# Mutating a minibinder against a Plasmodium tetraphosphatase

The target was bis(5'-nucleosyl)-tetraphosphatase [asymmetrical] from Plasmodium.

Target sequence: MKINIIKAFGILLCRLKKYNPVTTGDINKFEFLFLKASYADKHWTPPKGLHENNESGLETAVRETLEETGINKDKYKLLNYQKTLKYNVKDKPKETTYYLAMLLNNEENVILSDEHTDYKWIGSHESDTYNLPESLADLLKEAEEFLNKEQL

Starting binder sequence: DNIVPLKDGGYIDYDEFKAAFAKYYRKNYDPNFDPDDQGDVSLDEFEAFFLRYAEEQRKKQGAKPASPSILKSLKRLARKFWAAMFYGIRV

Co-folded model of the target and the binder:
């Protein structure tokens, strides 16, 4: 695999925040599901995983979401937005592609696998709190722009 | 402290595992192997070592032999270790 780009695929799963009755004009309407890795540097990402043979990227993303969160594809609606994050690790190119989806029921349970120790629904304004890299922070802002244009 | 808890009550120390794998790989394949350099390590070989290591650790910690469902869970964890360790997939 020295000459091949390693590709991961995930679902950027979104839900609407519960409104605080005293909040007016809340511009932070959306939260996104992030999982805390149990290993390495304990980083926060949406559910994702490596491509397996005979899968499309979307099929990989759906499978990994189910395996890592217990959330079946019938619990969310895929939206017409995706983004591929391109980055290097020790001068080797890597890619992760996220497909945006909207959760159908805001109270959906998350059941973690051993790969993660925690989960959070994160607003784009919380990127620094969770030490998200710039590419993920930008992804959240872009996803919100898309969602707001779709009047969701 | 880089402890990875398991659902069956055991754990794996990520840094100790990494050192054990590096020692194994240097002895059997490449004496100059550095796990912090992006390597060309086979997932199948890595997974096989991970499963042996994990079962040894679980046995020391009093766990019963892995059931098929625990084995599946360990295989998934192995693939995540491999991706993070050698390919830095964190985004």
């Amino acid at each position: 695999m020295k000459i091949n780009i390693i590709k991961a695929f995930g679902i950027l799963l979104c839900r609407l925040k519960k409104y605080n009755p005293v909040t007016t004009g809340d511009i932070n309407k959306f939260e996104f599901l992030f999982l805390k890795a149990s290993y390495a540097d304990k980083h926060w990402t949406p559910p994702k995983g490596l491509h397996e043979n005979n899968e499309s990227g979307l099929e990989t993303a759906v499978r990994e979401t189910l395996e890592e969160t217990g959330i079946n594809k019938d619990k969310y609606k895929l939206l017409n937005y995706q983004k591929t994050l391109k980055y290097n690790v020790k001068d080797k190119p890597k890619e992760t592609t996220y497909y945006l989806a909207m959760l159908l029921n805001n109270e959906e349970n998350v059941i973690l696998s051993d790969e993660h120790t925690d989960y959070k629904w994160i607003g784009s304004h919380e990127s620094d709190t969770y030490n998200l890299p710039e590419s993920l922070a930008d992804l959240l802002k872009e996803a919100e722009e898309f969602l707001n244009k779709e009047q969701l | 402290d880089n402890i990875v808890p398991l659902k069956d009550g055991g754990y794996i120390d990520y840094d100790e595992f990494k050192a054990a794998f590096a020692k194994y790989y240097r002895k059997n394949y490449d004496p100059n192997f550095d796990p912090d350099d992006q390597g060309d390590v086979s997932l199948d070989e890595f997974e096989a070592f991970f499963l042996r290591y994990a079962e040894e650790q679980r046995k020391k910690q009093g766990a019963k032999p892995a059931s098929p469902s625990i084995l599946k869970s360990l295989k998934r964890l192995a693939r995540k270790f491999w991706a993070a360790m050698f390919y830095g997939i964190r985004v």

Every structure and binding effect described here was computed rather than measured, so even the plausible ones remain predictions.

## R76D

Replacing the binder's R76 with aspartate made predicted affinity fall sharply. From helix 3, the arginine had formed salt bridges with target E64, E67, E68 and E115, despite lying near the target's positive R63. The variant could not be placed with confidence, probably because it brought a negative charge to this acidic patch.

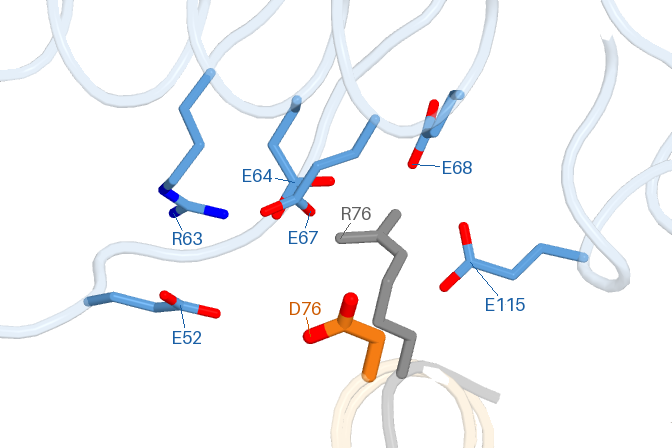
Binder mutation R76D, with the old side chain gray, the new one orange, and target residues including E64, E67, E68 and E115 blue. Throughout, dashed lines are the polar contacts of just the one model drawn; a bond that most other predictions lack is treated as absent in the text.

## N2D

The N2D variant underperformed the starting design in silico. In the binder's N-terminal loop, N2 had hydrogen-bonded to target K42 and the backbone of target A40. Aspartate is similar in size but lacks the amide's hydrogen-bond donor, which may have mattered, although there was no reliable bound model to check.

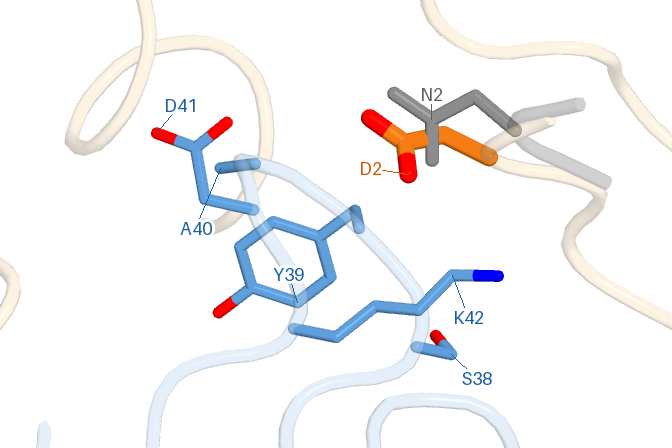
Binder mutation N2D beside target Y39, A40, D41 and K42.

## Y14K

With Y14K, in helix 1, the binder was inferior to the start by the score. The tyrosine had rested against target Y39 and A40, and a flexible, charged lysine was presumably a poor substitute for its ring. The variant's position on the target was uncertain.

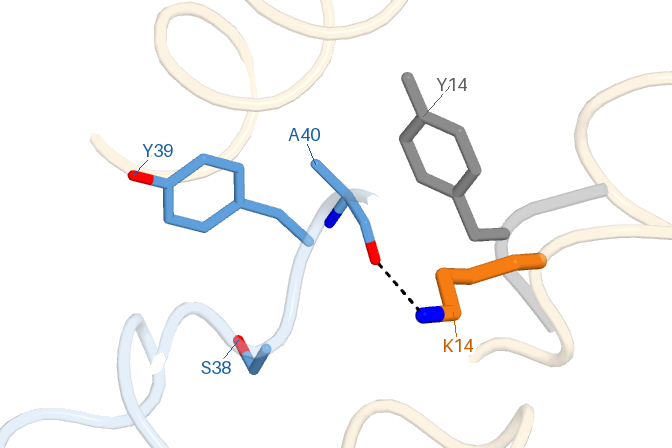
Binder mutation Y14K with target S38, Y39 and A40.

## D37T

Predicted affinity rose greatly with the loop mutation D37T, and this variant became the incumbent. Both aspartate and threonine only grazed target K90, so local contacts did not explain the gain. Elsewhere, binder D1, N2 and V4 picked up contacts with target K42, Y39 and D114, respectively, while binder K7 let go of target D114 and binder Y87 of target I6.

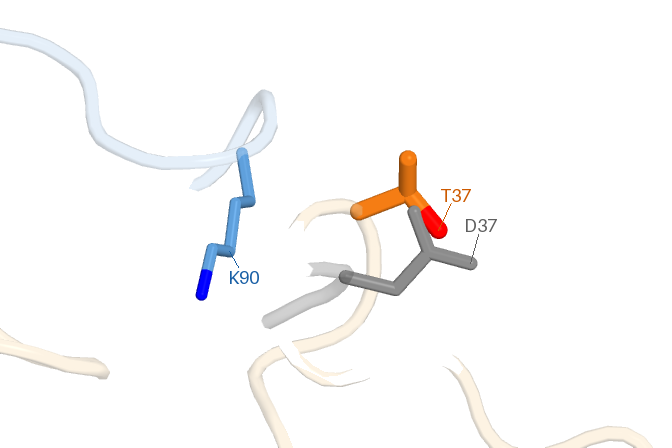
Binder mutation D37T near target K90.

## R79W

Adding R79W to the D37T incumbent made the modelled interface deteriorate badly. On helix 3, the arginine had lain against target E52, forming a salt bridge with it, and had hydrogen-bonded to the backbone of target H51. Bulky, neutral tryptophan cannot supply that charge pairing, a likely reason why no dependable binding arrangement emerged.

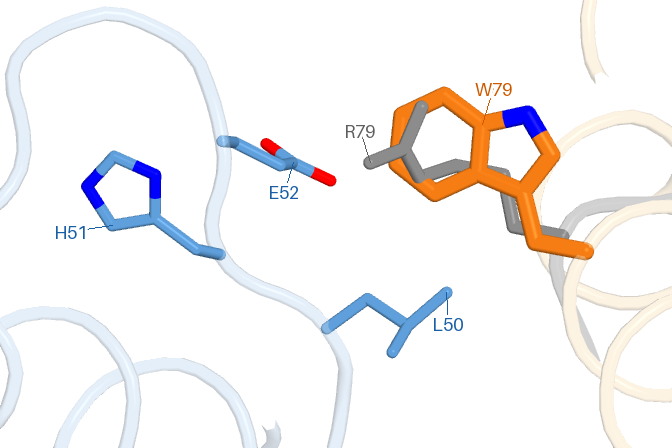
Binder mutation R79W with target L50, H51 and E52.

## P35A

The loop variant P35A was far inferior to the incumbent by the score. Its backbone hydrogen bond to target K90 survived, but the binder's N-terminal contacts largely returned to their starting pattern. Proline restricts the backbone and may have held the loop in a useful shape, though the local contacts offered no explanation.

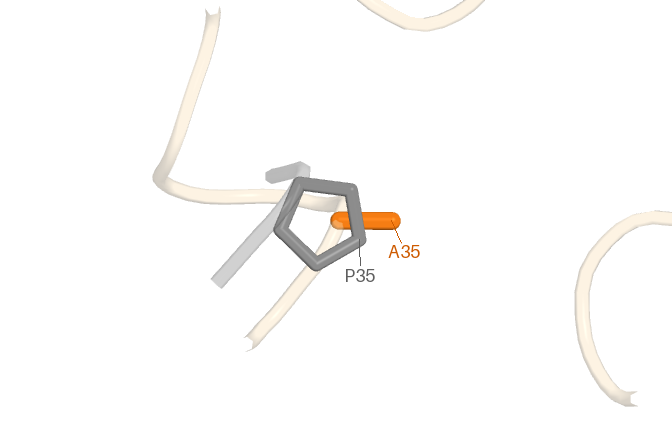
Binder mutation P35A, with no target residue close enough to draw.

## D36I

Next door, D36I underperformed heavily in silico. The aspartate had only brushed target K90, whereas isoleucine made a backbone hydrogen bond to it. Among other shifts, however, binder R76 lost its salt bridges to target E64 and E68. A hydrophobic, branched residue in this loop may have disturbed the fit farther away.

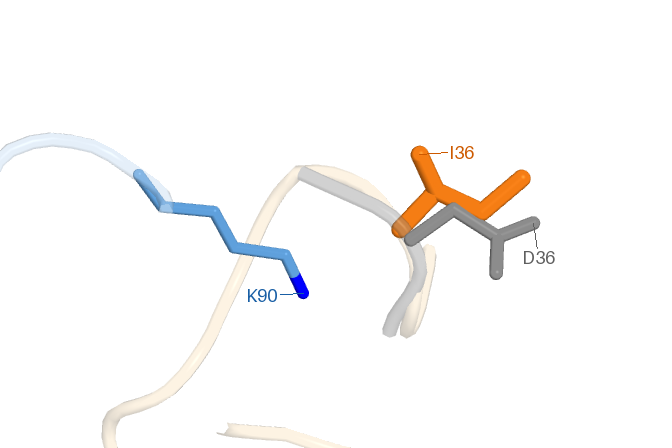
Binder mutation D36I near target K90.

## L6P

Predicted affinity fell steeply with L6P, in strand 1. Neither residue had much contact with target D114, but binder D1 lost its hydrogen bond to target K42, and binder N2 lost contacts with target Y39 and A40. Proline lacks a backbone NH and usually suits strands poorly, so it plausibly distorted the segment that positioned those residues.

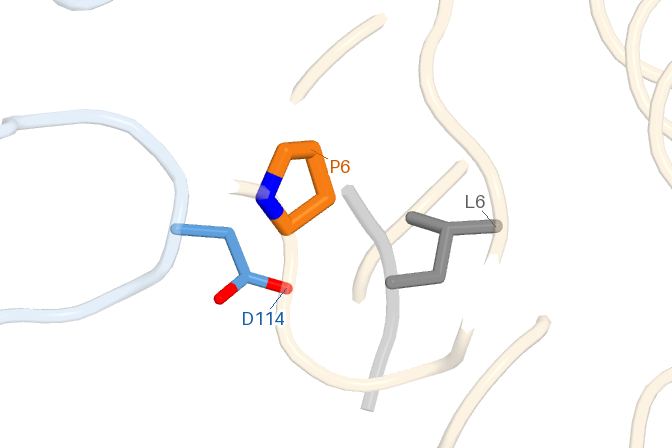
Binder mutation L6P near target D114.

## R76M

The modelled interface deteriorated when binder R76 became methionine. The new side chain lay against target E67 and E115 but could form none of arginine's salt bridges. Together with R76D, this suggested that the acidic patch called for a positive charge and that nonpolar contact could not replace it.

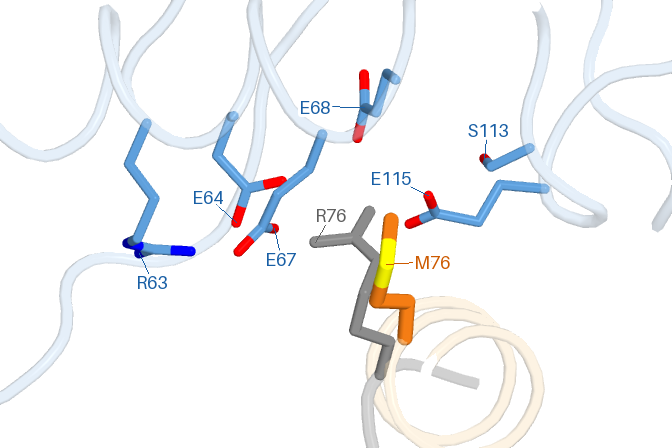
Binder mutation R76M among target R63, E64, E67, E68 and E115.

## R90T

R90T, in the binder's C-terminal loop, left predicted affinity essentially unchanged and was not kept. Arginine had contacted target H43 and P133 and hydrogen-bonded to the backbone of target N131. Threonine retained only the H43 contact, which implied that the others contributed little on balance.

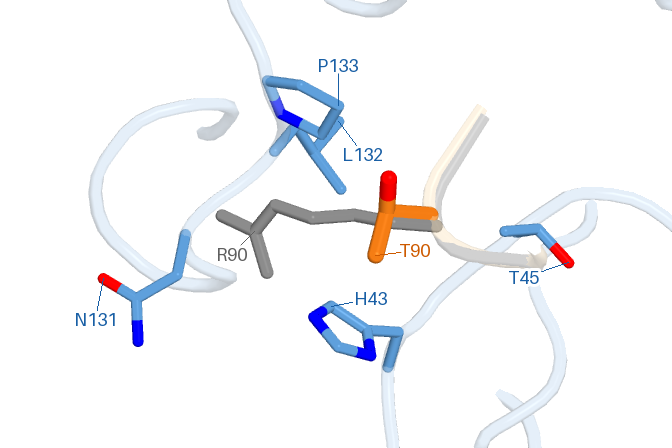
Binder mutation R90T with target H43, N131 and P133.

## R90H

At the same position, R90H greatly underperformed the incumbent in silico. Histidine sat against target H43 and Y87, giving up target N131 and P133. Meanwhile, the binder's own Y87 traded contacts with target K7 and A8 for target I6. Since threonine had been tolerated, the likelier problem was accommodating the ring rather than losing arginine.

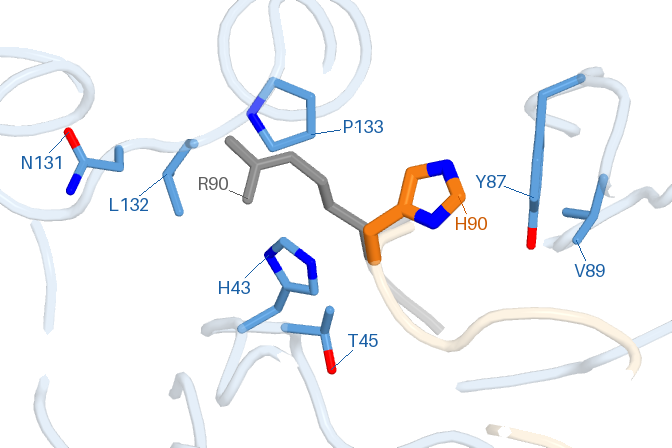
Binder mutation R90H with target H43, Y87, N131 and P133.

## I89L

The I89L variant was about level with the incumbent by the score and was set aside. Leucine preserved this loop position's backbone hydrogen bond to target K48 and added contact with target Y39. Rearranging the hydrophobic side chain thus brought no evident benefit.

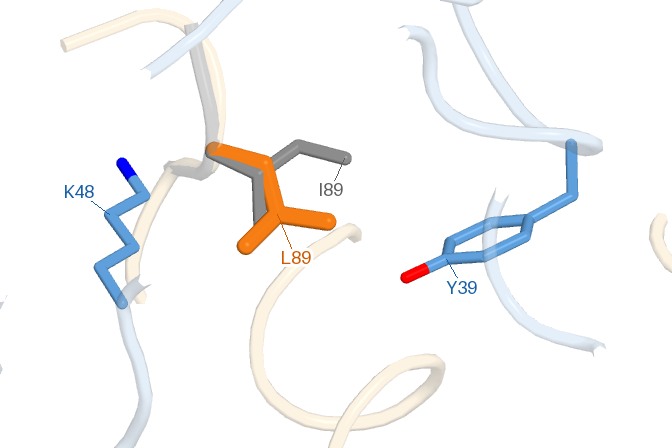
Binder mutation I89L beside target Y39 and K48.

## P5R

P5R, in strand 1, outperformed the incumbent in silico and was carried forward with D37T. Like proline, arginine made only glancing contact with target D114, so the contacts did not account for the gain. A more regular strand or longer-range attraction to the acidic surface could have helped.

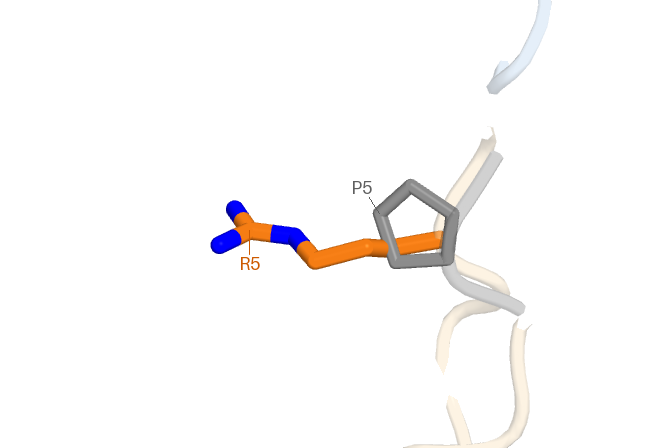
Binder mutation P5R, with no target residue near enough to show.

## R76I

Against the incumbent carrying D37T and P5R, predicted affinity fell with R76I. Here, arginine had leaned on target E67 and formed a salt bridge with target E115, while isoleucine scarcely reached either. Binder K80 also lost its contact with target Y39. Once more, removing the positive charge appeared costly.

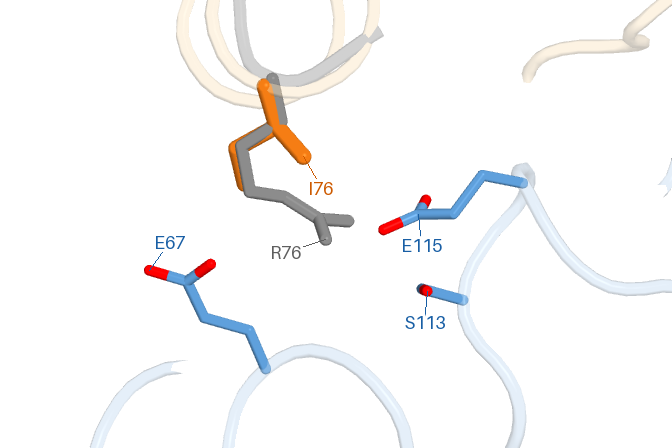
Binder mutation R76I with target E67, S113 and E115.

## I89D

The modelled interface improved with I89D, which joined D37T and P5R in the incumbent. Isoleucine had contacted target H43 and made a backbone hydrogen bond to target K48. Aspartate merely skimmed these residues and target Y39, A40 and T45, while binder A83 and V91 lost contacts with target L50 and Y98, respectively. A negative charge near K48 may have been favorable, but no salt bridge appeared, and the contacts left the gain unexplained.

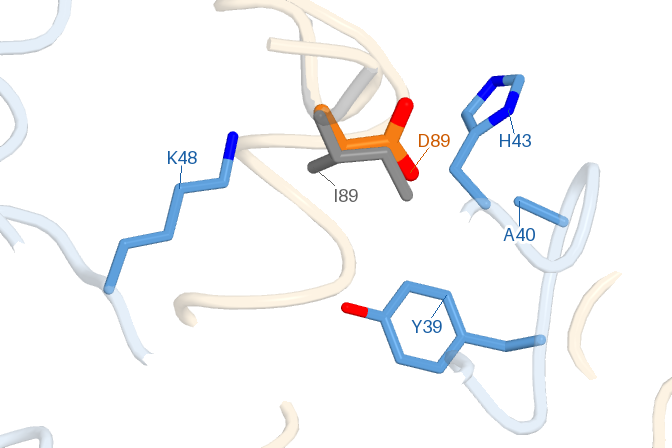
Binder mutation I89D among target Y39, A40, H43 and K48.

## P5R, D37T and I89D together

The best design overall combined these three mutations. It was far superior to the start by the score, and its interface was predicted with confidence.

Final binder sequence: DNIVRLKDGGYIDYDEFKAAFAKYYRKNYDPNFDPDTQGDVSLDEFEAFFLRYAEEQRKKQGAKPASPSILKSLKRLARKFWAAMFYGDRV

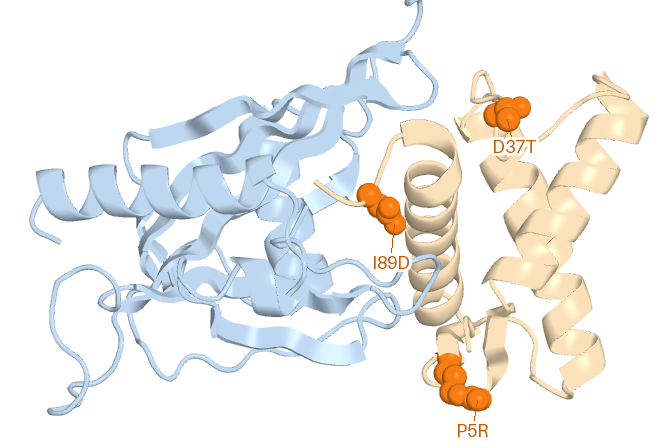
The final complex, with the target pale blue, the binder pale orange, and the side chains from P5R, D37T and I89D as orange spheres.

## What the predictions favored

The predictions favored long, positive side chains on helix 3, facing the target's glutamates. In the final model, binder R76 and K80 engaged the patch formed by target E64, E67, E68 and E115, and binder R79 paired with target E52.

Target Y39 provided a packing center for binder V4, Y14, F81 and A84, with the amide of binder N2 hydrogen-bonding nearby. The binder's aromatic W82 and Y87 covered target L50, and binder V91 made backbone hydrogen bonds to target K48 and T96. Of these positions, only 2 and 14 were varied, and the original asparagine and tyrosine were preferred.

At the edge of the interface, the predictions favored arginine at binder position 5, threonine at 37 and aspartate at 89, although none made substantial direct contact. Position 90 accepted arginine or threonine.

The changes to avoid in the binder, by these predictions, were acidic or hydrophobic replacements for R76, tryptophan at 79, histidine at 90, and the charged substitutions N2D and Y14K. The same went for L6P, P35A and D36I, which may have disturbed the backbone that held the contacting residues in place.